Side-chain swaps in an antibody Fv against a DUF982 protein

The target is a DUF982 domain-containing protein from Rhizobiaceae.

Target sequence: MHSFWWDKSVQLELGNAGKYRDVKSTREAVECLMLRWPHQDGRALAAAKRVCLQALEGKVKTEKARRAFIKAAEEAHLSIRSQ

Starting Fv, numbered sequentially along its heavy (H:) and light (L:) chains: VH: EVQLVESGGGLVQPGGSLRLSCAASGFTFSDFSMNWVRQAPGKGLEWVGEIRNKAYSYTTHYAESVKGRFTISRDDSKNSLYLQMNSLKTEDTAVYYCARSFVLRYGGIVLWLFFAPWGQGTTVTVSS VL: DIVMTQTPLSLSVTPGQPASISCKSSQSLLVSENYTALNWVLQKPGQSPQRLIYEVSIRDSGVPDRFSGSGSGTDFTLKISRVEAEDVGVYYCMQIYKYATFGQGTKLEIK

Predicted complex (target, then binder):
Amino acid sequence: MHSFWWDKSVQLELGNAGKYRDVKSTREAVECLMLRWPHQDGRALAAAKRVCLQALEGKVKTEKARRAFIKAAEEAHLSIRSQ
Amino acid sequence: EVQLVESGGGLVQPGGSLRLSCAASGFTFSDFSMNWVRQAPGKGLEWVGEIRNKAYSYTTHYAESVKGRFTISRDDSKNSLYLQMNSLKTEDTAVYYCARSFVLRYGGIVLWLFFAPWGQGTTVTVSS
Amino acid sequence: DIVMTQTPLSLSVTPGQPASISCKSSQSLLVSENYTALNWVLQKPGQSPQRLIYEVSIRDSGVPDRFSGSGSGTDFTLKISRVEAEDVGVYYCMQIYKYATFGQGTKLEIK
Repeated sequence: MHSFWWDKSVQLELGNAGKYRDVKSTREAVECLMLRWPHQDGRALAAAKRVCLQALEGKVKTEKARRAFIKAAEEAHLSIRSQ
Repeated sequence: EVQLVESGGGLVQPGGSLRLSCAASGFTFSDFSMNWVRQAPGKGLEWVGEIRNKAYSYTTHYAESVKGRFTISRDDSKNSLYLQMNSLKTEDTAVYYCARSFVLRYGGIVLWLFFAPWGQGTTVTVSS
Repeated sequence: DIVMTQTPLSLSVTPGQPASISCKSSQSLLVSENYTALNWVLQKPGQSPQRLIYEVSIRDSGVPDRFSGSGSGTDFTLKISRVEAEDVGVYYCMQIYKYATFGQGTKLEIK
């Protein structure tokens, strides 16, 4: 168990069509952004990487990381089923 | 505010032993990996080793220059990191810093995500 | 071990002029298409090291925008567009791909 859980998870379609990943924490968000993201570039992607790392460092609240992750998913045109 | 404060430095003879401590505050210590980095007088930075957190079985890794002589440990209940230094050599003379890191295991890969902050350092002098 | 090589090892710069520091790694620091494990660390005179830039190009909080990082794979560059007196110190490139190793450091001085 790690201390970076979100109050509300984000379910997004990442990778295979119709298959949703349930992202529950800033740690899981970083996994998606760094290892699984469909694009290499984007202003919202860059901001999400920065804000998520800041949240893991304790510099910003995890809700800010969650919001930045959602914006990156929107930029990448990923389907969000729940947020 | 995240703070790391090293202590336990001093003067020791070659072949002697010394134990350094690093007190952490302002963050959940048990969520992070911890590191020792040293800097010999007038020289650059040299990574000494790491200890991972409980989620990673407290695994340790050491630079070759200290392997077998130095032992890194931690006590999560005291928010403390330790460096036990045995068989000290004059080459071990340095300022010793503790530093926080964050690692992420995904599949067979261990990813280091960041390495910050650093403490203020404690000085170890190994001299006859 | 991953060897980090910095050039130059020393810079003397007139205030207001640019500075550029090169860093080469002995192997690629690319972890994925979206993560390269290269940081820059600054140690000001009499101070402990502090992170300056992480993931090649992302400035730490409080770092002025005259600092920029770039590069990929094995070749990285730190640039200061206009050097100021407060920029004096030793700059290290640092890989965190496999454990941590540092370049030799580049000492920046004001002419």

All structures and binding outcomes here are predicted by computer, not measured.

The first mutant, H:F114I in CDR-H3, is predicted to bind far worse than the starting design. H:Phe114 rests against target Leu56 and Glu57, whereas with isoleucine the Fv cannot be placed reliably. A side chain that branches next to the backbone may fit poorly against this helical surface.

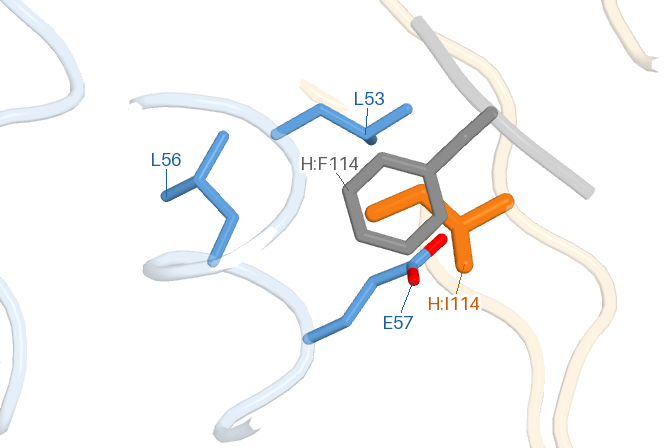
The H:F114I swap beside target Leu53, Leu56 and Glu57, with the old side chain gray, the new one orange and target residues blue. Only one of the repeated predictions is pictured each time, with dashes for its possible hydrogen bonds; the text counts only contacts that most of the models share.

H:F102W, in the same loop, has a strongly negative predicted effect. H:Phe102 lies against target Phe4, Arg27 and Leu56, and the tryptophan mutant has no dependable binding mode. The space between these residues probably suits a phenyl ring better than the larger indole.

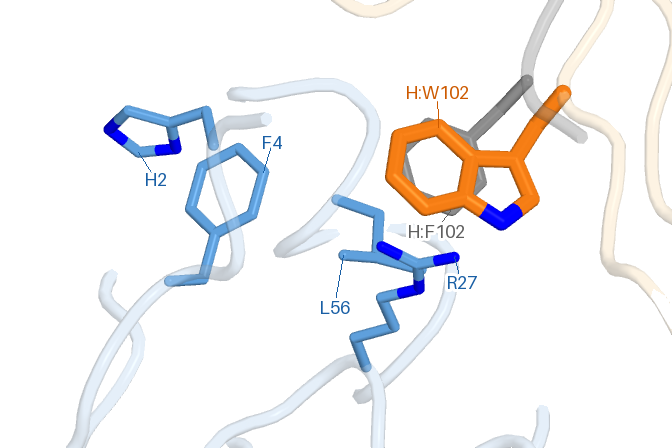
The H:F102W swap with target His2, Phe4, Arg27 and Leu56.

The CDR-H3 mutant H:L113Y underperforms badly in silico. H:Leu113 makes a nonpolar contact with target Val30, and with tyrosine no convincing complex emerges. The longer, rigid ring and its hydroxyl may be hard to accommodate here.

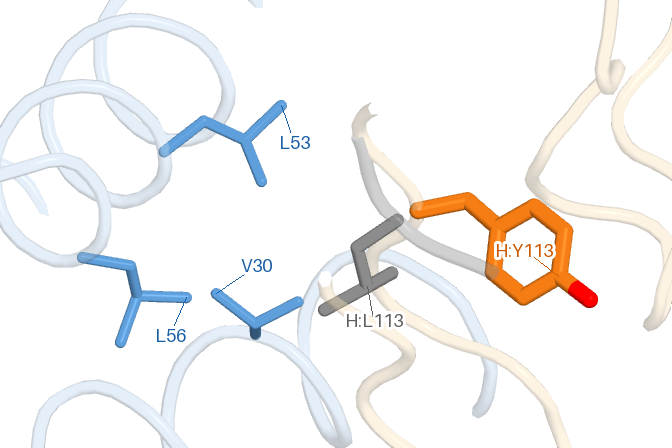
H:L113Y laid onto the earlier design's pose, near target Val30, Leu53 and Leu56.

With valine at that position, H:L113V, the Fv is predicted to bind worse. Valine keeps no stable hold on the target, and the Fv shifts. H:Leu104 trades target Glu31 for Val30, H:Tyr106 picks up Glu31, and H:Trp112 reaches Leu53. These gains apparently do not make up for H:Phe102 leaving target Leu56 and L:Ser32 losing its hydrogen bond to the backbone of target Met34.

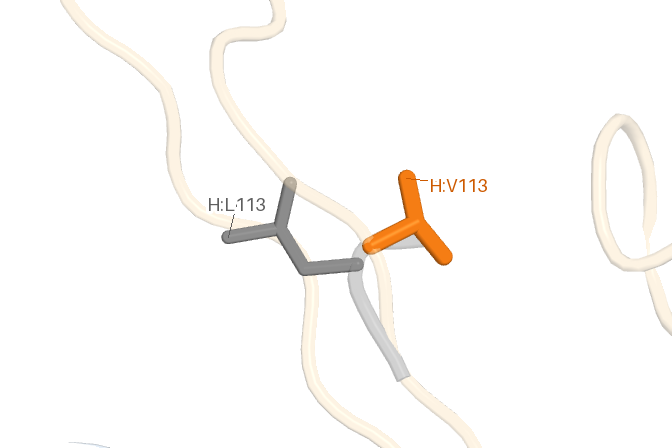
The H:L113V swap, with the old binder laid onto the new pose.

H:F114Y is predicted to bind far worse, so the starting sequence remains the working design. The swap adds only a hydroxyl to the ring that meets target Leu56 and Glu57, yet the Fv no longer settles into a credible position. The hydroxyl may lack either room or a hydrogen-bonding partner.

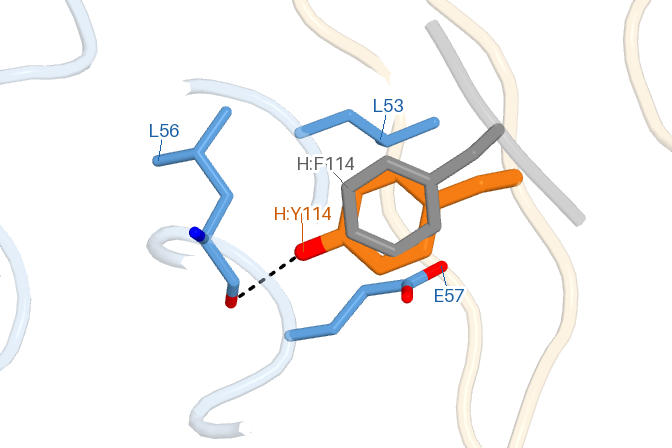
The H:F114Y swap near target Leu53, Leu56 and Glu57.

For L:E33D in CDR-L1, the predicted effect is positive, and this mutant becomes the working design. L:Glu33 lies against target Gln40 and hydrogen-bonds to it. Aspartate keeps the charge on a shorter chain and has no persistent target contact in this model, while elsewhere H:Tyr106 comes to rest on target Glu31. The local contacts do not explain the gain.

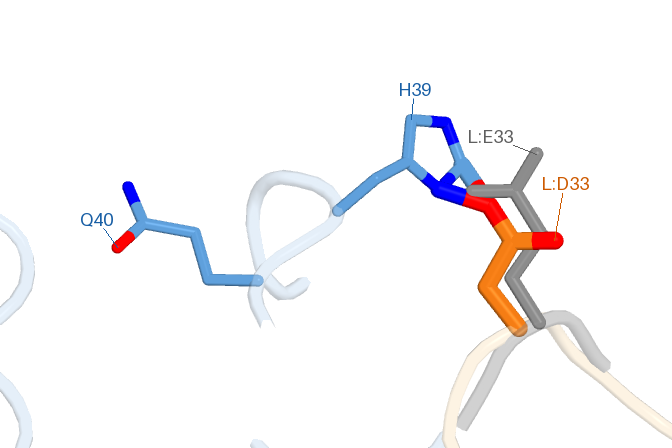
The L:E33D swap with target His39 and Gln40.

Two residues along, L:Y35A underperforms the working design by a wide margin in silico. Both tyrosine and alanine touch target Met34, but with alanine H:Tyr106 parts from target Glu31 and L:Glu55 loses its salt bridge to target Lys49. The large ring may therefore brace the surrounding interface in a way that a methyl group cannot.

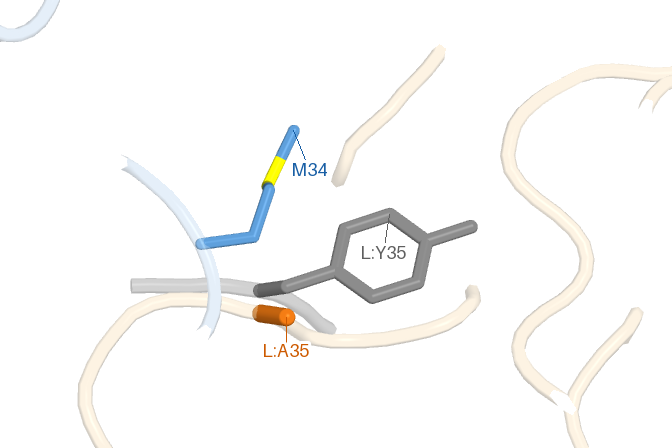
The L:Y35A swap beside target Met34.

Threonine at the same site, L:Y35T, has a sharply negative predicted effect. Where tyrosine leans on target Met34, threonine yields no trustworthy complex. A hydroxyl on a short, branched side chain seems to be no substitute for one at the end of an aromatic ring.

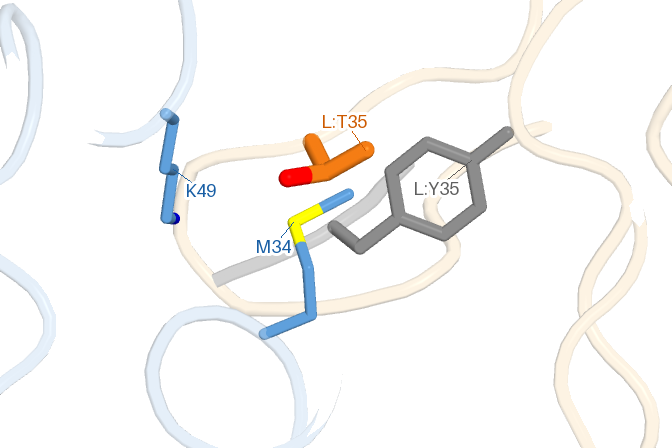
The L:Y35T swap with target Met34 and Lys49.

Back in CDR-H3, H:F114L is predicted to bind better and joins L:E33D in the working design. Leucine keeps the contact with target Glu57 and exchanges Leu56 for Leu53, although neighbouring H:Leu113 lets go of target Val30. A smaller, more flexible nonpolar group may sit more comfortably against this helix. The contrast with its isomer isoleucine, tried before L:E33D was present, suggests that shape matters as well as size.

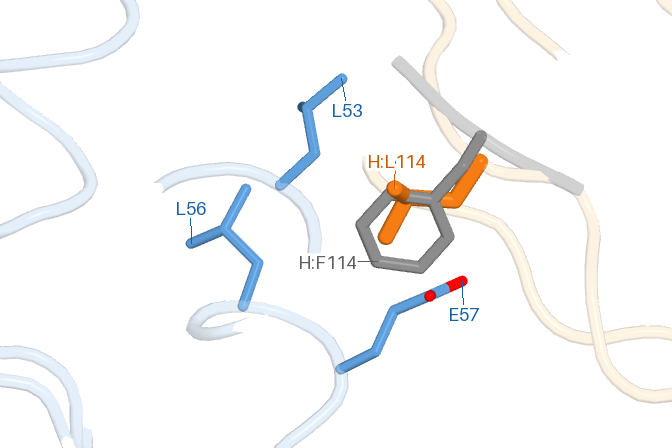
The H:F114L swap against target Leu53, Leu56 and Glu57.

At the base of that loop, H:R100I gives a mutant predicted to bind much worse. H:Arg100 only grazes target Glu57 in the working design, whereas isoleucine meets target Leu35 in a different binding arrangement. So slight an original contact hardly explains the loss, and the arginine may also help to shape the loop.

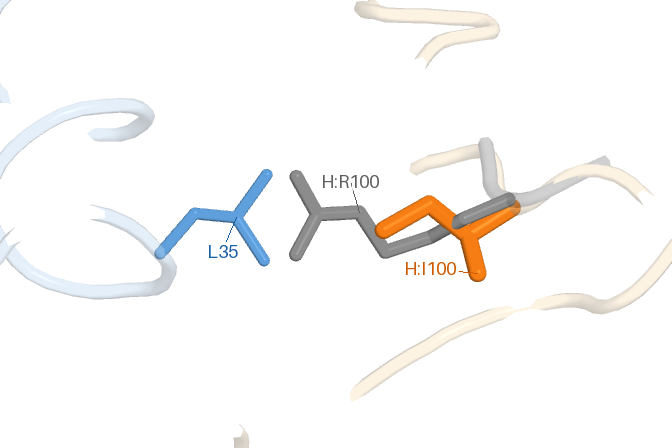
The H:R100I swap near target Leu35, with the old binder laid onto the new pose.

The predicted effect of H:L111Y, also in CDR-H3, is strongly negative. H:Leu111 nestles against target Met34 and Leu35, while tyrosine finds no lasting partner. The Fv shifts, costing H:Asp31 its contact with target His2 and its hydrogen bond to the backbone of target Ser3, and H:Tyr56 its hydrogen bond to target Arg27. The ring is probably too bulky for this nonpolar patch.

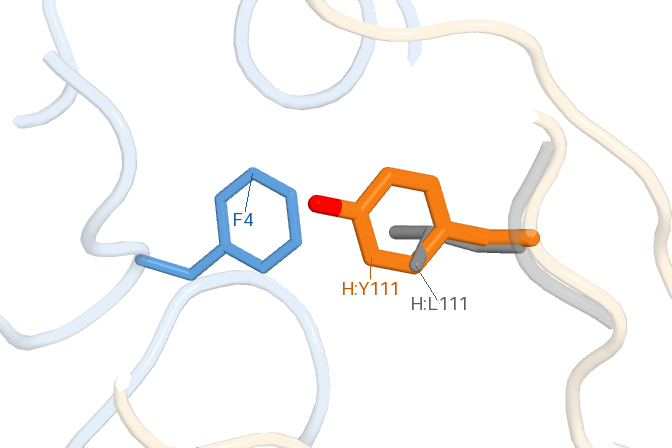
The H:L111Y swap near target Phe4, with the old binder laid onto the new pose.

H:L114N underperforms severely in silico. Leucine contacts target Leu53 and Glu57, but the asparagine mutant cannot be positioned with any certainty. The two side chains have similar outlines, which points to the polar amide as the likely problem.

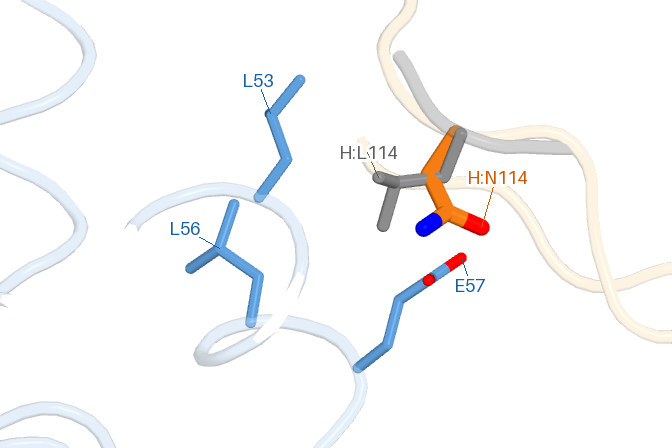
H:L114N laid onto the earlier design's pose, beside target Leu53, Leu56 and Glu57.

In the light-chain framework, L:Y54L leaves predicted binding about the same, and the working design keeps its tyrosine. Both side chains lie against target Leu53. Nonpolar surface appears to be enough here, with no special need for the ring or hydroxyl.

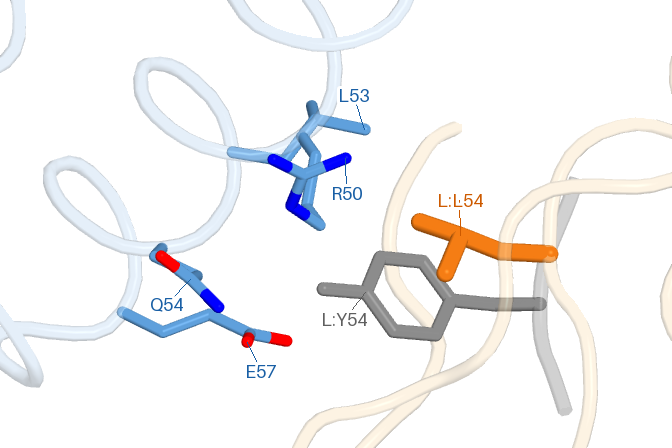
The L:Y54L swap with target Arg50, Leu53, Gln54 and Glu57.

The CDR-L1 mutant L:Y35F is predicted to bind far worse. Phenylalanine rests on target Met34 as tyrosine does, so the contacts leave the loss unexplained. Together with the alanine and threonine mutants, it suggests that this position needs both the ring and its hydroxyl.

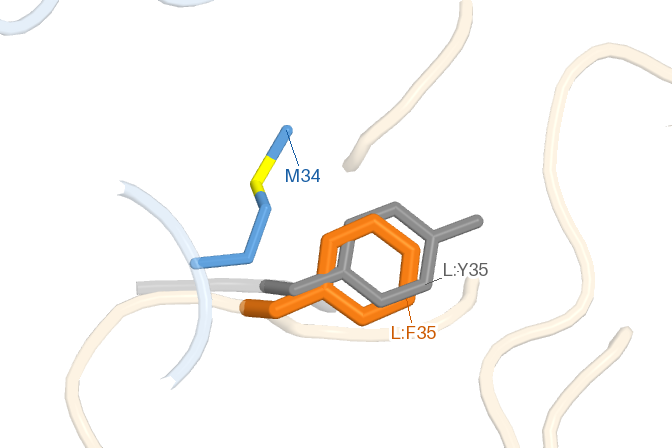
The L:Y35F swap beside target Met34.

Near the end of CDR-H3, H:A116H has a negative predicted effect. Alanine just brushes target Glu57, and histidine makes only glancing contact with Glu57 and Lys59. The imidazole seems to add bulk without gaining a useful interaction.

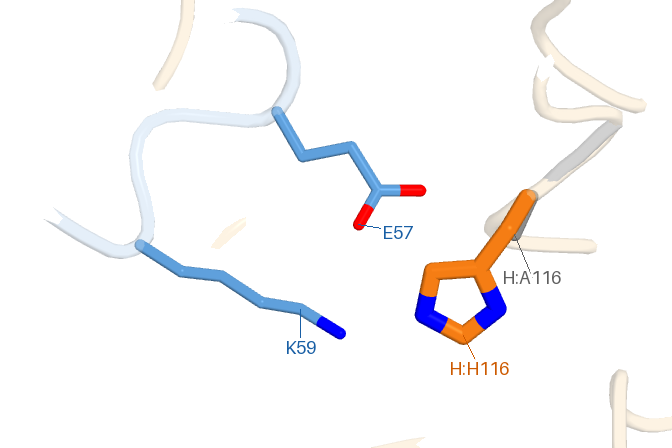
The H:A116H swap with target Glu57 and Lys59.

The best design overall carries L:E33D and H:F114L. It is predicted to bind far better than the starting Fv, with moderate confidence in the modelled interface.

Final Fv: VH: EVQLVESGGGLVQPGGSLRLSCAASGFTFSDFSMNWVRQAPGKGLEWVGEIRNKAYSYTTHYAESVKGRFTISRDDSKNSLYLQMNSLKTEDTAVYYCARSFVLRYGGIVLWLLFAPWGQGTTVTVSS VL: DIVMTQTPLSLSVTPGQPASISCKSSQSLLVSDNYTALNWVLQKPGQSPQRLIYEVSIRDSGVPDRFSGSGSGTDFTLKISRVEAEDVGVYYCMQIYKYATFGQGTKLEIK

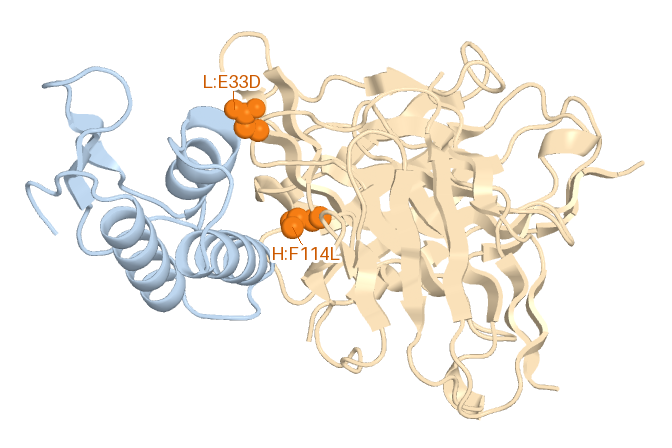
The whole final complex, with the target pale blue, the binder pale orange and the L:E33D and H:F114L side chains as orange spheres.

Against this target, the predictions favor a closely fitted, largely nonpolar CDR-H3. They prefer H:Phe102 against target Phe4, Arg27 and Leu56, H:Leu111 against Met34 and Leu35, and H:Leu114 against Leu53 and Glu57. They also favor keeping H:Arg100 and H:Leu113, although neither makes much direct contact in the final model. In the light chain, the preferred residues are L:Tyr35 on target Met34 and the shorter acid L:Asp33, while either tyrosine or leucine serves at L:54.

Polar contacts surround this core in the model. L:Ser32 and L:Asn34 hydrogen-bond to the target backbone, and L:Arg51, L:Glu55 and L:Asp60 form salt bridges with target Glu57, Lys49 and Lys59 respectively, though no swap tests these positions. The predictions disfavor bulkier rings at H:102, H:111, H:113 and H:116, side chains branched next to the backbone at H:100, H:113 and H:114, polar groups at H:114, and every replacement tried for L:Tyr35.